Designing a minibinder for a bacterial cysteine dioxygenase

A methionine on a loop of the target, cysteine dioxygenase type I from Pseudonocardiaceae, stood out at this site, where the first two helices of a 77-residue minibinder converged on it. Every structure and binding outcome here came from prediction, with nothing measured.

Target sequence: MLPVRHLRRLVDDIAKSPEIWLSAVRFDLDHRYCLRLRRDDQHEVWLICWDIGQDTLLHDHGGSVGAFAIARGALMEDFGTINSATLRTRRHPTGTAVGFGADYLHNLVNVGMDPTISIHAYSPPLRVMNFYCWLPTGTHHLRAIECDTPEPDTTLLEAQAATLHQP

Starting binder: MRRFNSYDLIREIARILRIAKKLGATREDFEDLQERFEEIFDNTDDDELFYFLLRSLVKAYERVLERFERRAERRKR

Predicted structure:
């Protein structure tokens, strides 16, 4: 497992080096486009392309630490920790790089009027993501999904979350 | 600290934008609302006020989406 500061520096450097990712940029209307740029036993790096309005749902990274950097555009982030009673919200413009620990809980979303490109790293590589929804009582765990991409199929989770918000 | 749930409101804006884009909306259709969103985010430190302003803004996004939905219904003839 690599240090968070190392991952943050890595994604920042890659985001500022468009020769690494620019030719691979694609946008898909139905889901985020994700391309793995690098992987070894200790870490992986992903290119993620966000069309307008695409998001990730509230999640963690199954014990992996990570970092992300905004290469183009901007993302809004709702964040906290697995044990947090509250979420905070912040905006990440182009040039931002953020590192996070294993208990980090967040959602990323493109609510701007332009496509967004970000670089993400995880250490160790993703094995599972836990998904949550937010209720007046705080975060509510929905499901663990075993995955080796940051874009697992969350169709059933959307329906489950909608049921919990109804009286 | 913060008791109000902005997560669902921000996700609703995202949903609206996805649907509106599929229905033909462009940057100009949401430009004023985007400026208002940024103003609310940049200038509102009070959590309760932030939540209420954001709720009001979501309704404005919904009204723009409804215009595009009505346009799409008329084209299905």
């Amino acid at each position: 497992m690599l240090p968070v500061r190392h991952l943050r520096r890595l994604v920042d450097d890659i985001a500022k080096s468009p020769e690494i990712w620019l030719s691979a940029v694609r946008f898909d209307l139905d889901h985020r486009y994700c391309l793995r740029l690098r992987r070894d036993d200790q870490h992986e790096v992903w290119l993620i392309c966000w069309d307008i309005g695409q998001d990730t749902l509230l999640h963690d990274h199954g014990g992996s630490v990570g970092a992300f950097a905004i290469a183009r555009g901007a993302l809004m982030e709702d964040f906290g920790t697995i044990n947090s009673a509250t979420l905070r919200t912040r905006r990440h413009p182009t040039g931002t790089a953020v590192g996070f620990g294993a208990d980090y809980l967040h959602n990323l979303v493109n609510v701007g009027m332009d496509p967004t490109i970000s670089i993400h790293a995880y250490s160790p590589p993703l094995r599972v993501m836990n998904f949550y929804c937010w209720l007046p009582t705080g975060t509510h765990h929905l499901r663990a999904i075993e995955c080796d991409t940051p874009e697992p199929d969350t169709t059933l989770l959307e329906a489950q979350a909608a049921t919990l918000h109804q009286p | 600290m913060r008791r109000f749930n902005s997560y669902d409101l921000i996700r609703e804006i995202a949903r609206i934008l996805r649907i509106a884009k599929k229905l033909g909306a462009t940057r100009e259709d949401f430009e004023d609302l985007q400026e208002r969103f940024e103003e609310i985010f940049d200038n509102t430190d009070d959590d309760e006020l932030f939540y209420f302003l954001l709720r009001s803004l979501v309704k404005a996004y919904e009204r723009v989406l409804e215009r595009f939905e009505r346009r799409a219904e008329r084209r299905k003839r």

That methionine was target M113. Binder helix 1 also ran past target G53 and D55, while helix 2 reached the strands bearing target M76 and R91. Each variant was built on the baseline, the best design so far, and its substitutions were kept only if it came out ahead.

1. N5D, L17A and E62R changed a loop residue resting on target W134, a helix 1 leucine against target I52, V111 and M113, and a helix 3 residue outside the interface. Predicted binding was reduced. D5 left W134 and A17 only grazed I52, so lost packing may have contributed.

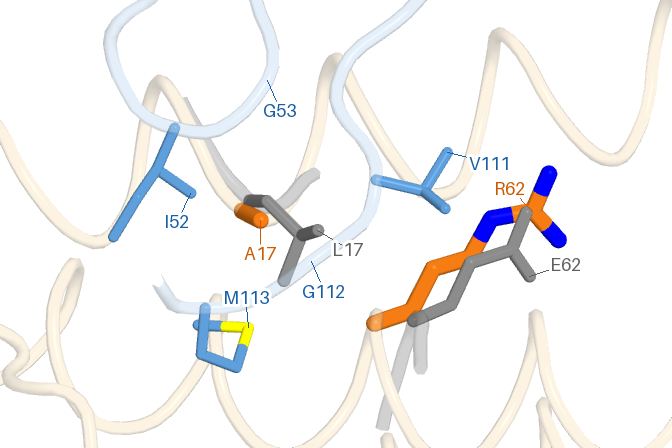
L17A and E62R with target I52, V111 and M113, showing old side chains in gray, new ones in orange and target residues in blue. Here and below, any dashes link polar atoms that lie close in one sampled model; a bond that most other predictions lack is treated as absent in the text.

2. A14R replaced a helix 1 alanine lying on target G53. In helix 2, R27L and F37L replaced residues touching target M113 and D114, and M76 and V111, respectively. The variant was computed to be strongly unfavorable. R14 gained salt bridges to target D55 and E158, but the D114 bridge and binder Y7's hydrogen bond to the target L58 backbone disappeared. Bulk at position 14 may have displaced helix 1.

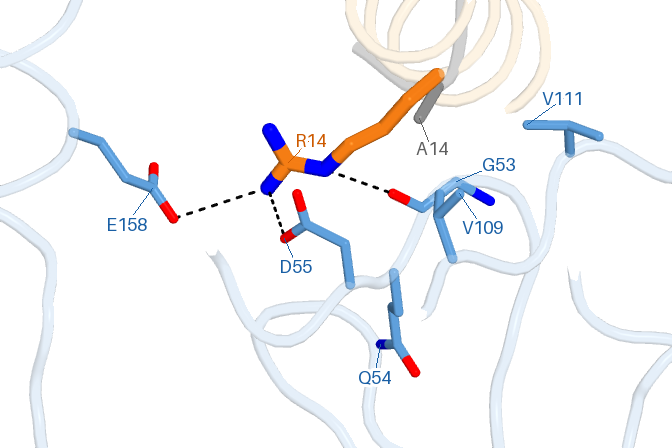
A14R with target G53, D55, V109 and E158.

3. R2K and R27K exchanged a loop arginine that skimmed target T86 and L87 and the arginine paired with target D114. Predicted binding was unchanged. K2 made no lasting contact, while K27 preserved the salt bridge and the packing on target M113, suggesting that either basic residue served.

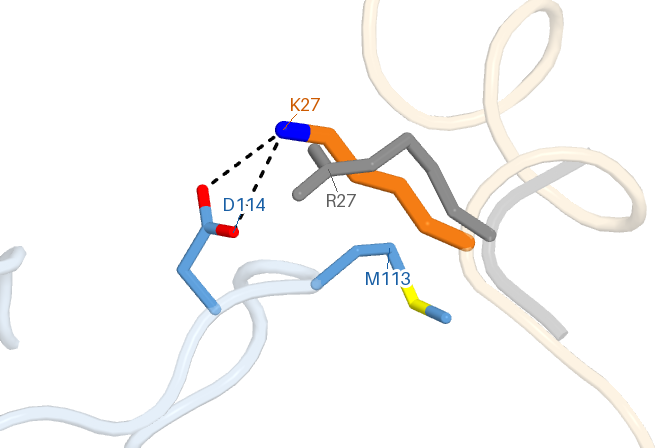
R27K with target M113 and D114.

4. N5H, R11Y and F41M altered the contact with target W134, a helix 1 arginine bridging target D55 and E158, and a helix 2 phenylalanine covering target M76 and T89 through R91. The variant came out far behind in the prediction. H5 disengaged, M41 retained only M76 and T89, and Y11 merely leaned on D55. Removing the positive charge beside two acids was a plausible cost.

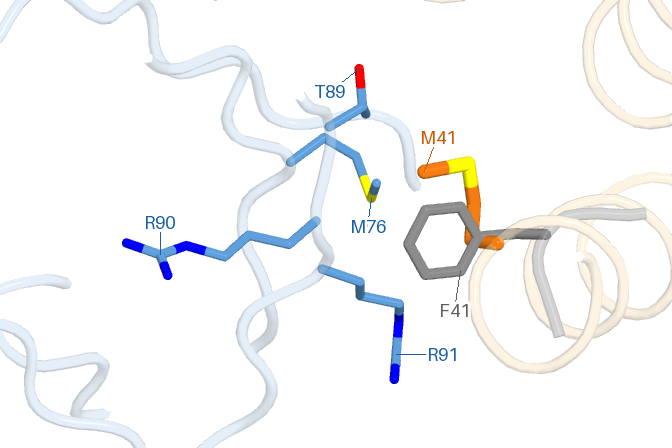
F41M with target M76, T89, R90 and R91.

5. R2Y, N5S and F41V changed the loop residues near target T86 and W134, along with the phenylalanine over the target strands. Predicted binding was improved, and this became the baseline. Y2 brushed target P136, S5 stayed on W134, and V41 held target M76, T89 and R90, while binder E38 took up target R91. The compact valine may have seated helix 2 better, although no substitution was isolated.

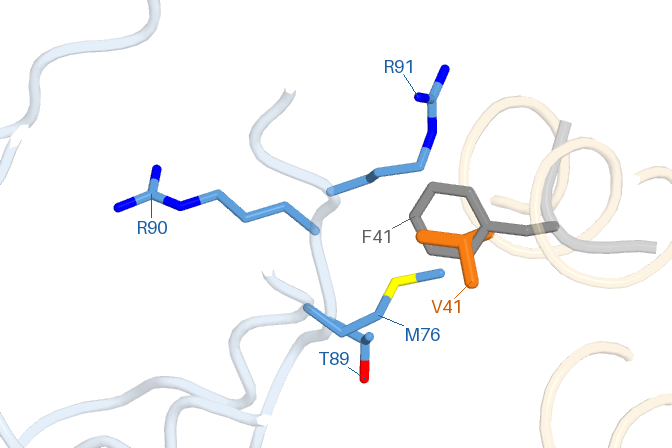
F41V with target M76, T89, R90 and R91.

6. S5Y, R11K and L17V replaced the serine on target W134, the arginine at target D55 and L57, and the leucine on target V111 and M113. Together they were expected to reduce affinity greatly. Y5 lost W134 and V17 lost V111, though K11 still paired with D55. Keeping that charge was evidently insufficient in this combination.

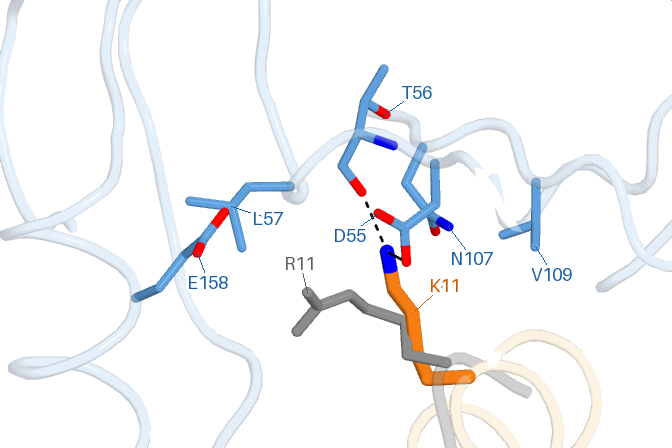
R11K with target D55, T56, L57 and V109.

7. A14L, D42L and D47E changed the alanine on target G53, a helix 2 aspartate paired with target R91, and a helix 3 aspartate just reaching target T86 and R88. Predicted binding was sharply reduced. The binder could not be placed reliably, so no contacts were available to explain the result.

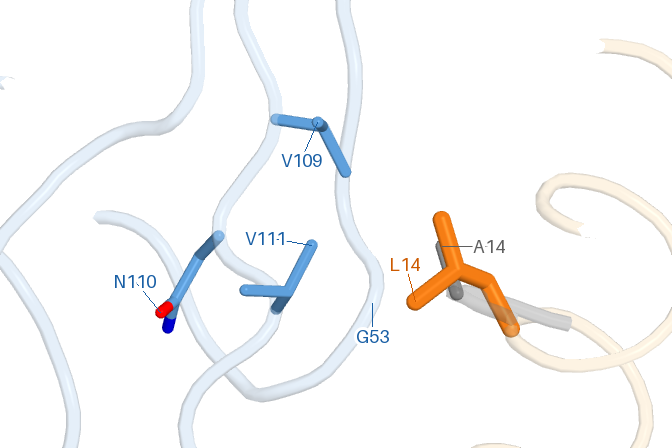
A14L with target G53, V109 and V111.

8. K21V replaced a helix 1 lysine that paired with target D51 and touched I52, and R27K again changed the partner of target D114. The variant came out level in the prediction. V21 lay against target I52 and M113, and K27 kept its bridge. Added nonpolar contact perhaps offset the lost D51 pairing.

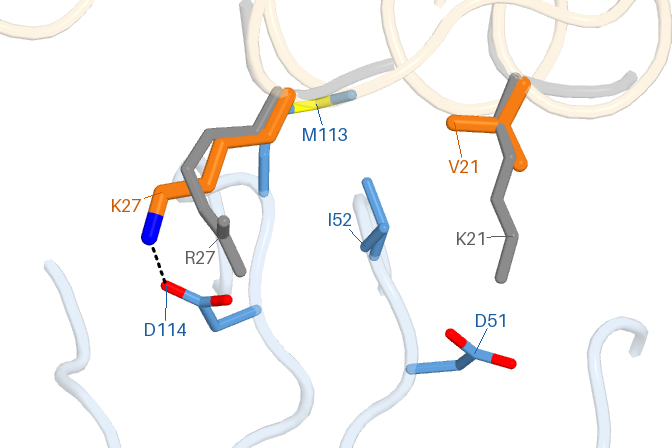
R27K and K21V with target D51, I52, M113 and D114.

9. R3A and F4S shortened loop residues on target P167 and H165, respectively, while R11D reversed the charge facing target D55. The combination was computed to be unfavorable. The new loop residues made little contact, binder Y7 lost target L58, and D11 sat close to D55, where the two carboxylates probably repelled each other.

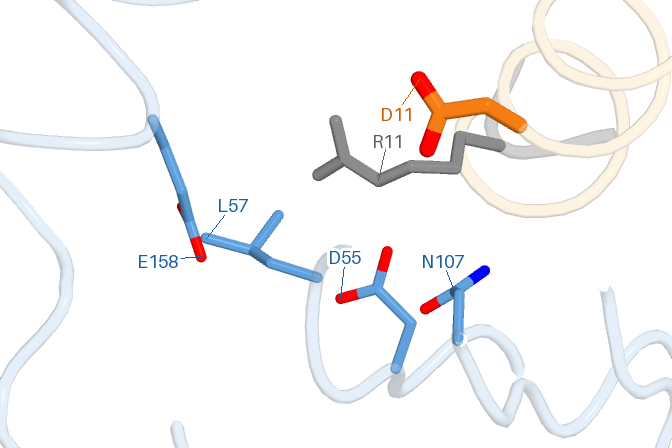
R11D with target D55, L57 and E158.

10. R3Q, I13V and K21R changed the arginine on target P167, a helix 1 isoleucine then without a stable partner, and the lysine at target D51. Predicted binding stayed about the same. Q3 met target A85, T86 and W134, V13 reached target V111, and R21 kept the bridge. Losses elsewhere, including binder Q34's hydrogen bond to V111, may have balanced these gains.

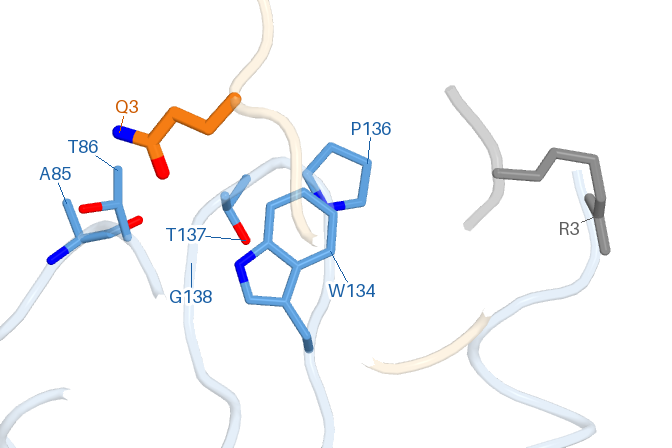
R3Q with target A85, T86 and W134, the old binder overlaid on the new pose.

11. F30Q and V41G, both in helix 2, replaced the ring on target M113 and the valine on target M76, T89 and R90. This pair fell far behind in the prediction. Neither new residue maintained contact, suggesting that one or both patches needed nonpolar cover. Glycine may also have destabilized the helix.

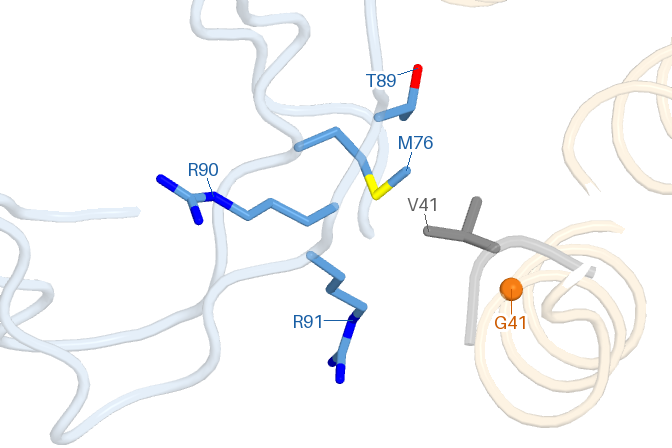
V41G with target M76, T89 and R90.

12. D47E and F50M, both in helix 3, changed the aspartate at the edge of target T86 and R88 and a phenylalanine on target T89. They were expected to enhance affinity and entered the baseline. E47 formed a salt bridge with R88 and a hydrogen bond to the T89 backbone, while M50 remained on T89. Glutamate's longer reach offered a likely explanation, though the methionine could have contributed.

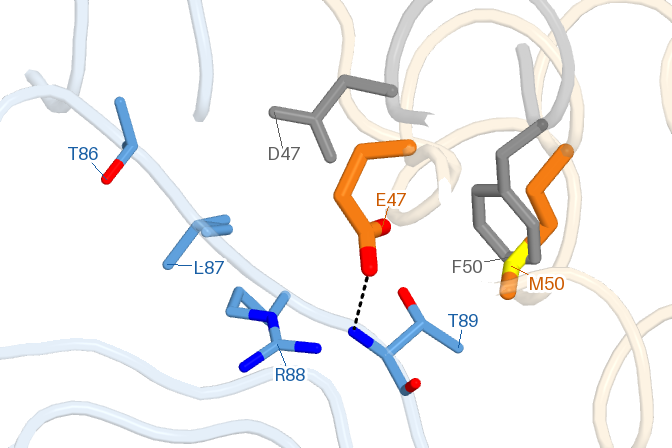
D47E and F50M with target T86, R88 and T89.

13. R18Q changed a helix 1 arginine loosely touching target L29, I52 and G53, and D45V changed a loop residue with no regular partner. Predicted binding was unchanged. Q18 rested on G53 and hydrogen-bonded to the I52 backbone, while V45 stayed free. The new bond may only have replaced one to water.

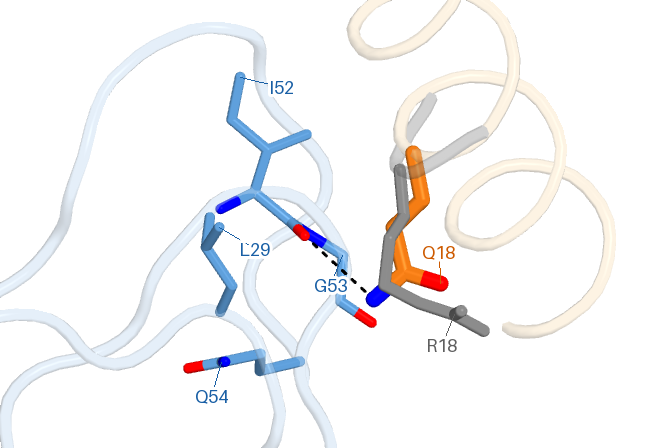
R18Q with target L29, I52 and G53.

14. S6P and A14L replaced a helix 1 serine grazing target D78 and T89 and the alanine on target G53. The pair was computed to be highly unfavorable. P6 touched T89 and L14 added target D55 and V109, but binder R3 lost contacts with target A85, W134 and P136. Crowding at position 14 again seemed likely, although proline could also have distorted the helix.

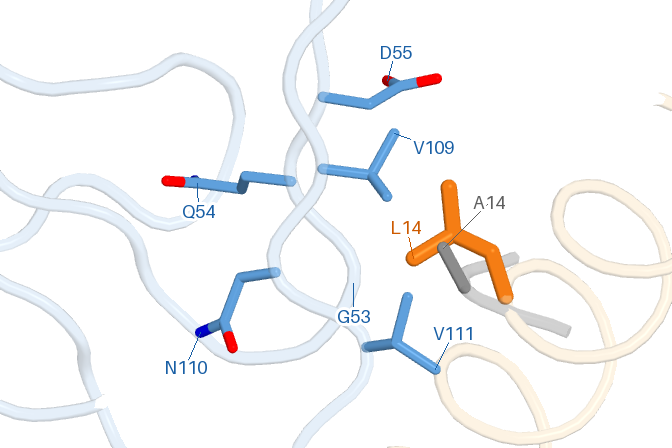
A14L with target G53, D55 and V109.

15. I13L, E38I and A72Y changed the isoleucine now on target V111, a helix 2 glutamate against target R91, and a helix 3 alanine off the interface. No appreciable change in affinity was expected. L13 and I38 kept the same partners and Y72 found none, suggesting tolerant positions.

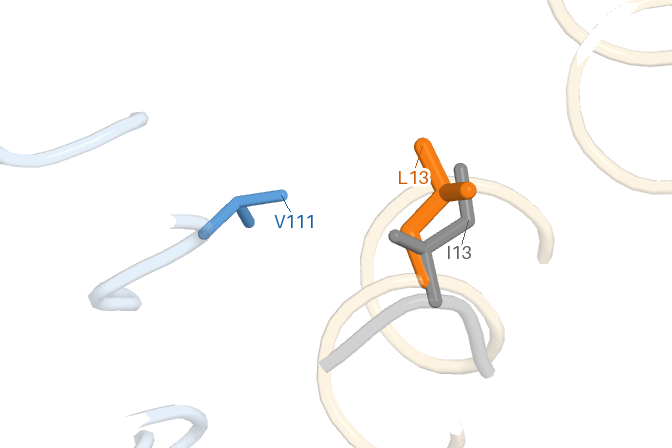
I13L with target V111.

16. R27N and E47Q neutralized the partners of target D114 and R88, while Q34W replaced a helix 2 glutamine bonded to the target V111 backbone. The variant drew level in the prediction. Both salt bridges vanished, but N27 and Q47 made hydrogen bonds to the target backbone, and W34 spread across target M76, V111, G112 and M113. That broad packing may have compensated.

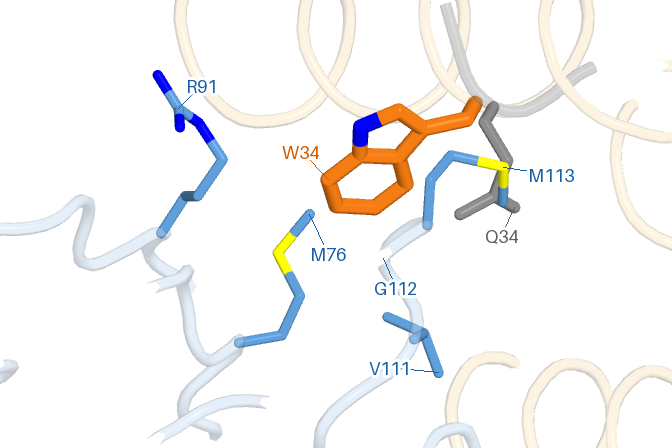
Q34W with target M76, V111, G112 and M113.

17. R11Y and D42E changed the arginine bridging target D55 and E158 and the aspartate paired with target R91. Predicted binding was greatly reduced. E42 preserved its salt bridge, whereas Y11 only rested on D55, which pointed to the missing arginine as the likelier cause.

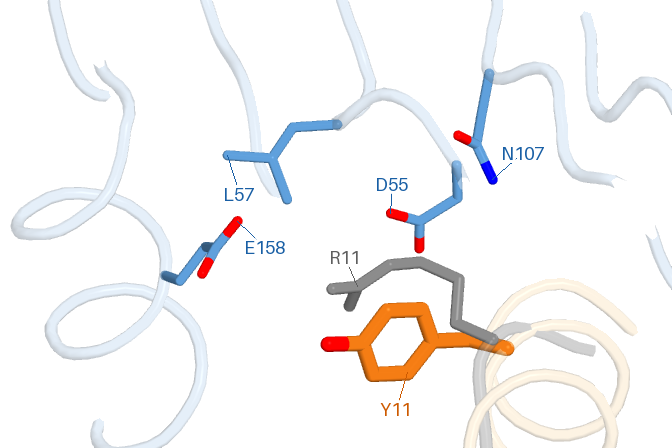
R11Y with target D55, L57 and E158.

18. R27K and F37L changed the arginine at target M113 and D114 and the phenylalanine on target M76 and V111. The pair was computed to be neutral. Both new residues retained those partners, so an aromatic ring appeared unnecessary at position 37.

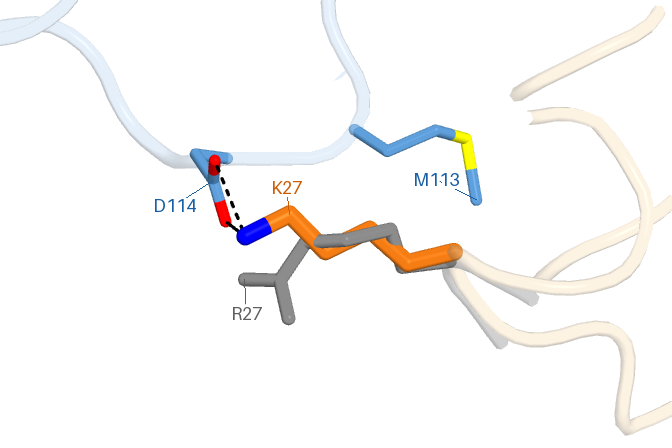
R27K with target M113 and D114.

The best design was variant 12, carrying R2Y, N5S, F41V, D47E and F50M. It came out far ahead of the starting binder in the prediction, with a confidently modelled interface.

Final binder: MYRFSSYDLIREIARILRIAKKLGATREDFEDLQERFEEIVDNTDDEELMYFLLRSLVKAYERVLERFERRAERRKR

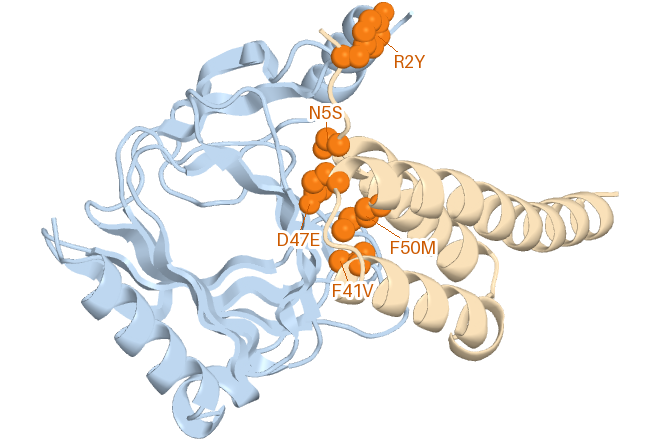
The final complex, with the target pale blue, the binder pale orange and side chains that differ from the start as orange spheres.

In helix 1, the predictions favored arginine at binder position 11, facing target D55 and E158, and a small alanine at 14, against target G53. Every variant that changed either fell behind, though always alongside other substitutions. Binder L17 suited target V111 and M113. Binder Y7 was never substituted, but its hydrogen bond to target L58 disappeared in several unfavorable variants.

In helices 2 and 3, the predictions favored nonpolar cover: phenylalanine at binder position 30 on target M113, phenylalanine or leucine at 37, and valine at 41 near target M76. Glutamate at 47, reaching target R88, was favored together with methionine at 50, and glutamine at 47 was tolerated in one combination. Binder positions 13, 18, 21, 27, 34 and 38 accepted some change. The predictions argued against bulk at 14, an acid or aromatic ring at 11, and stripping away the nonpolar side chains at 17, 30 and 41.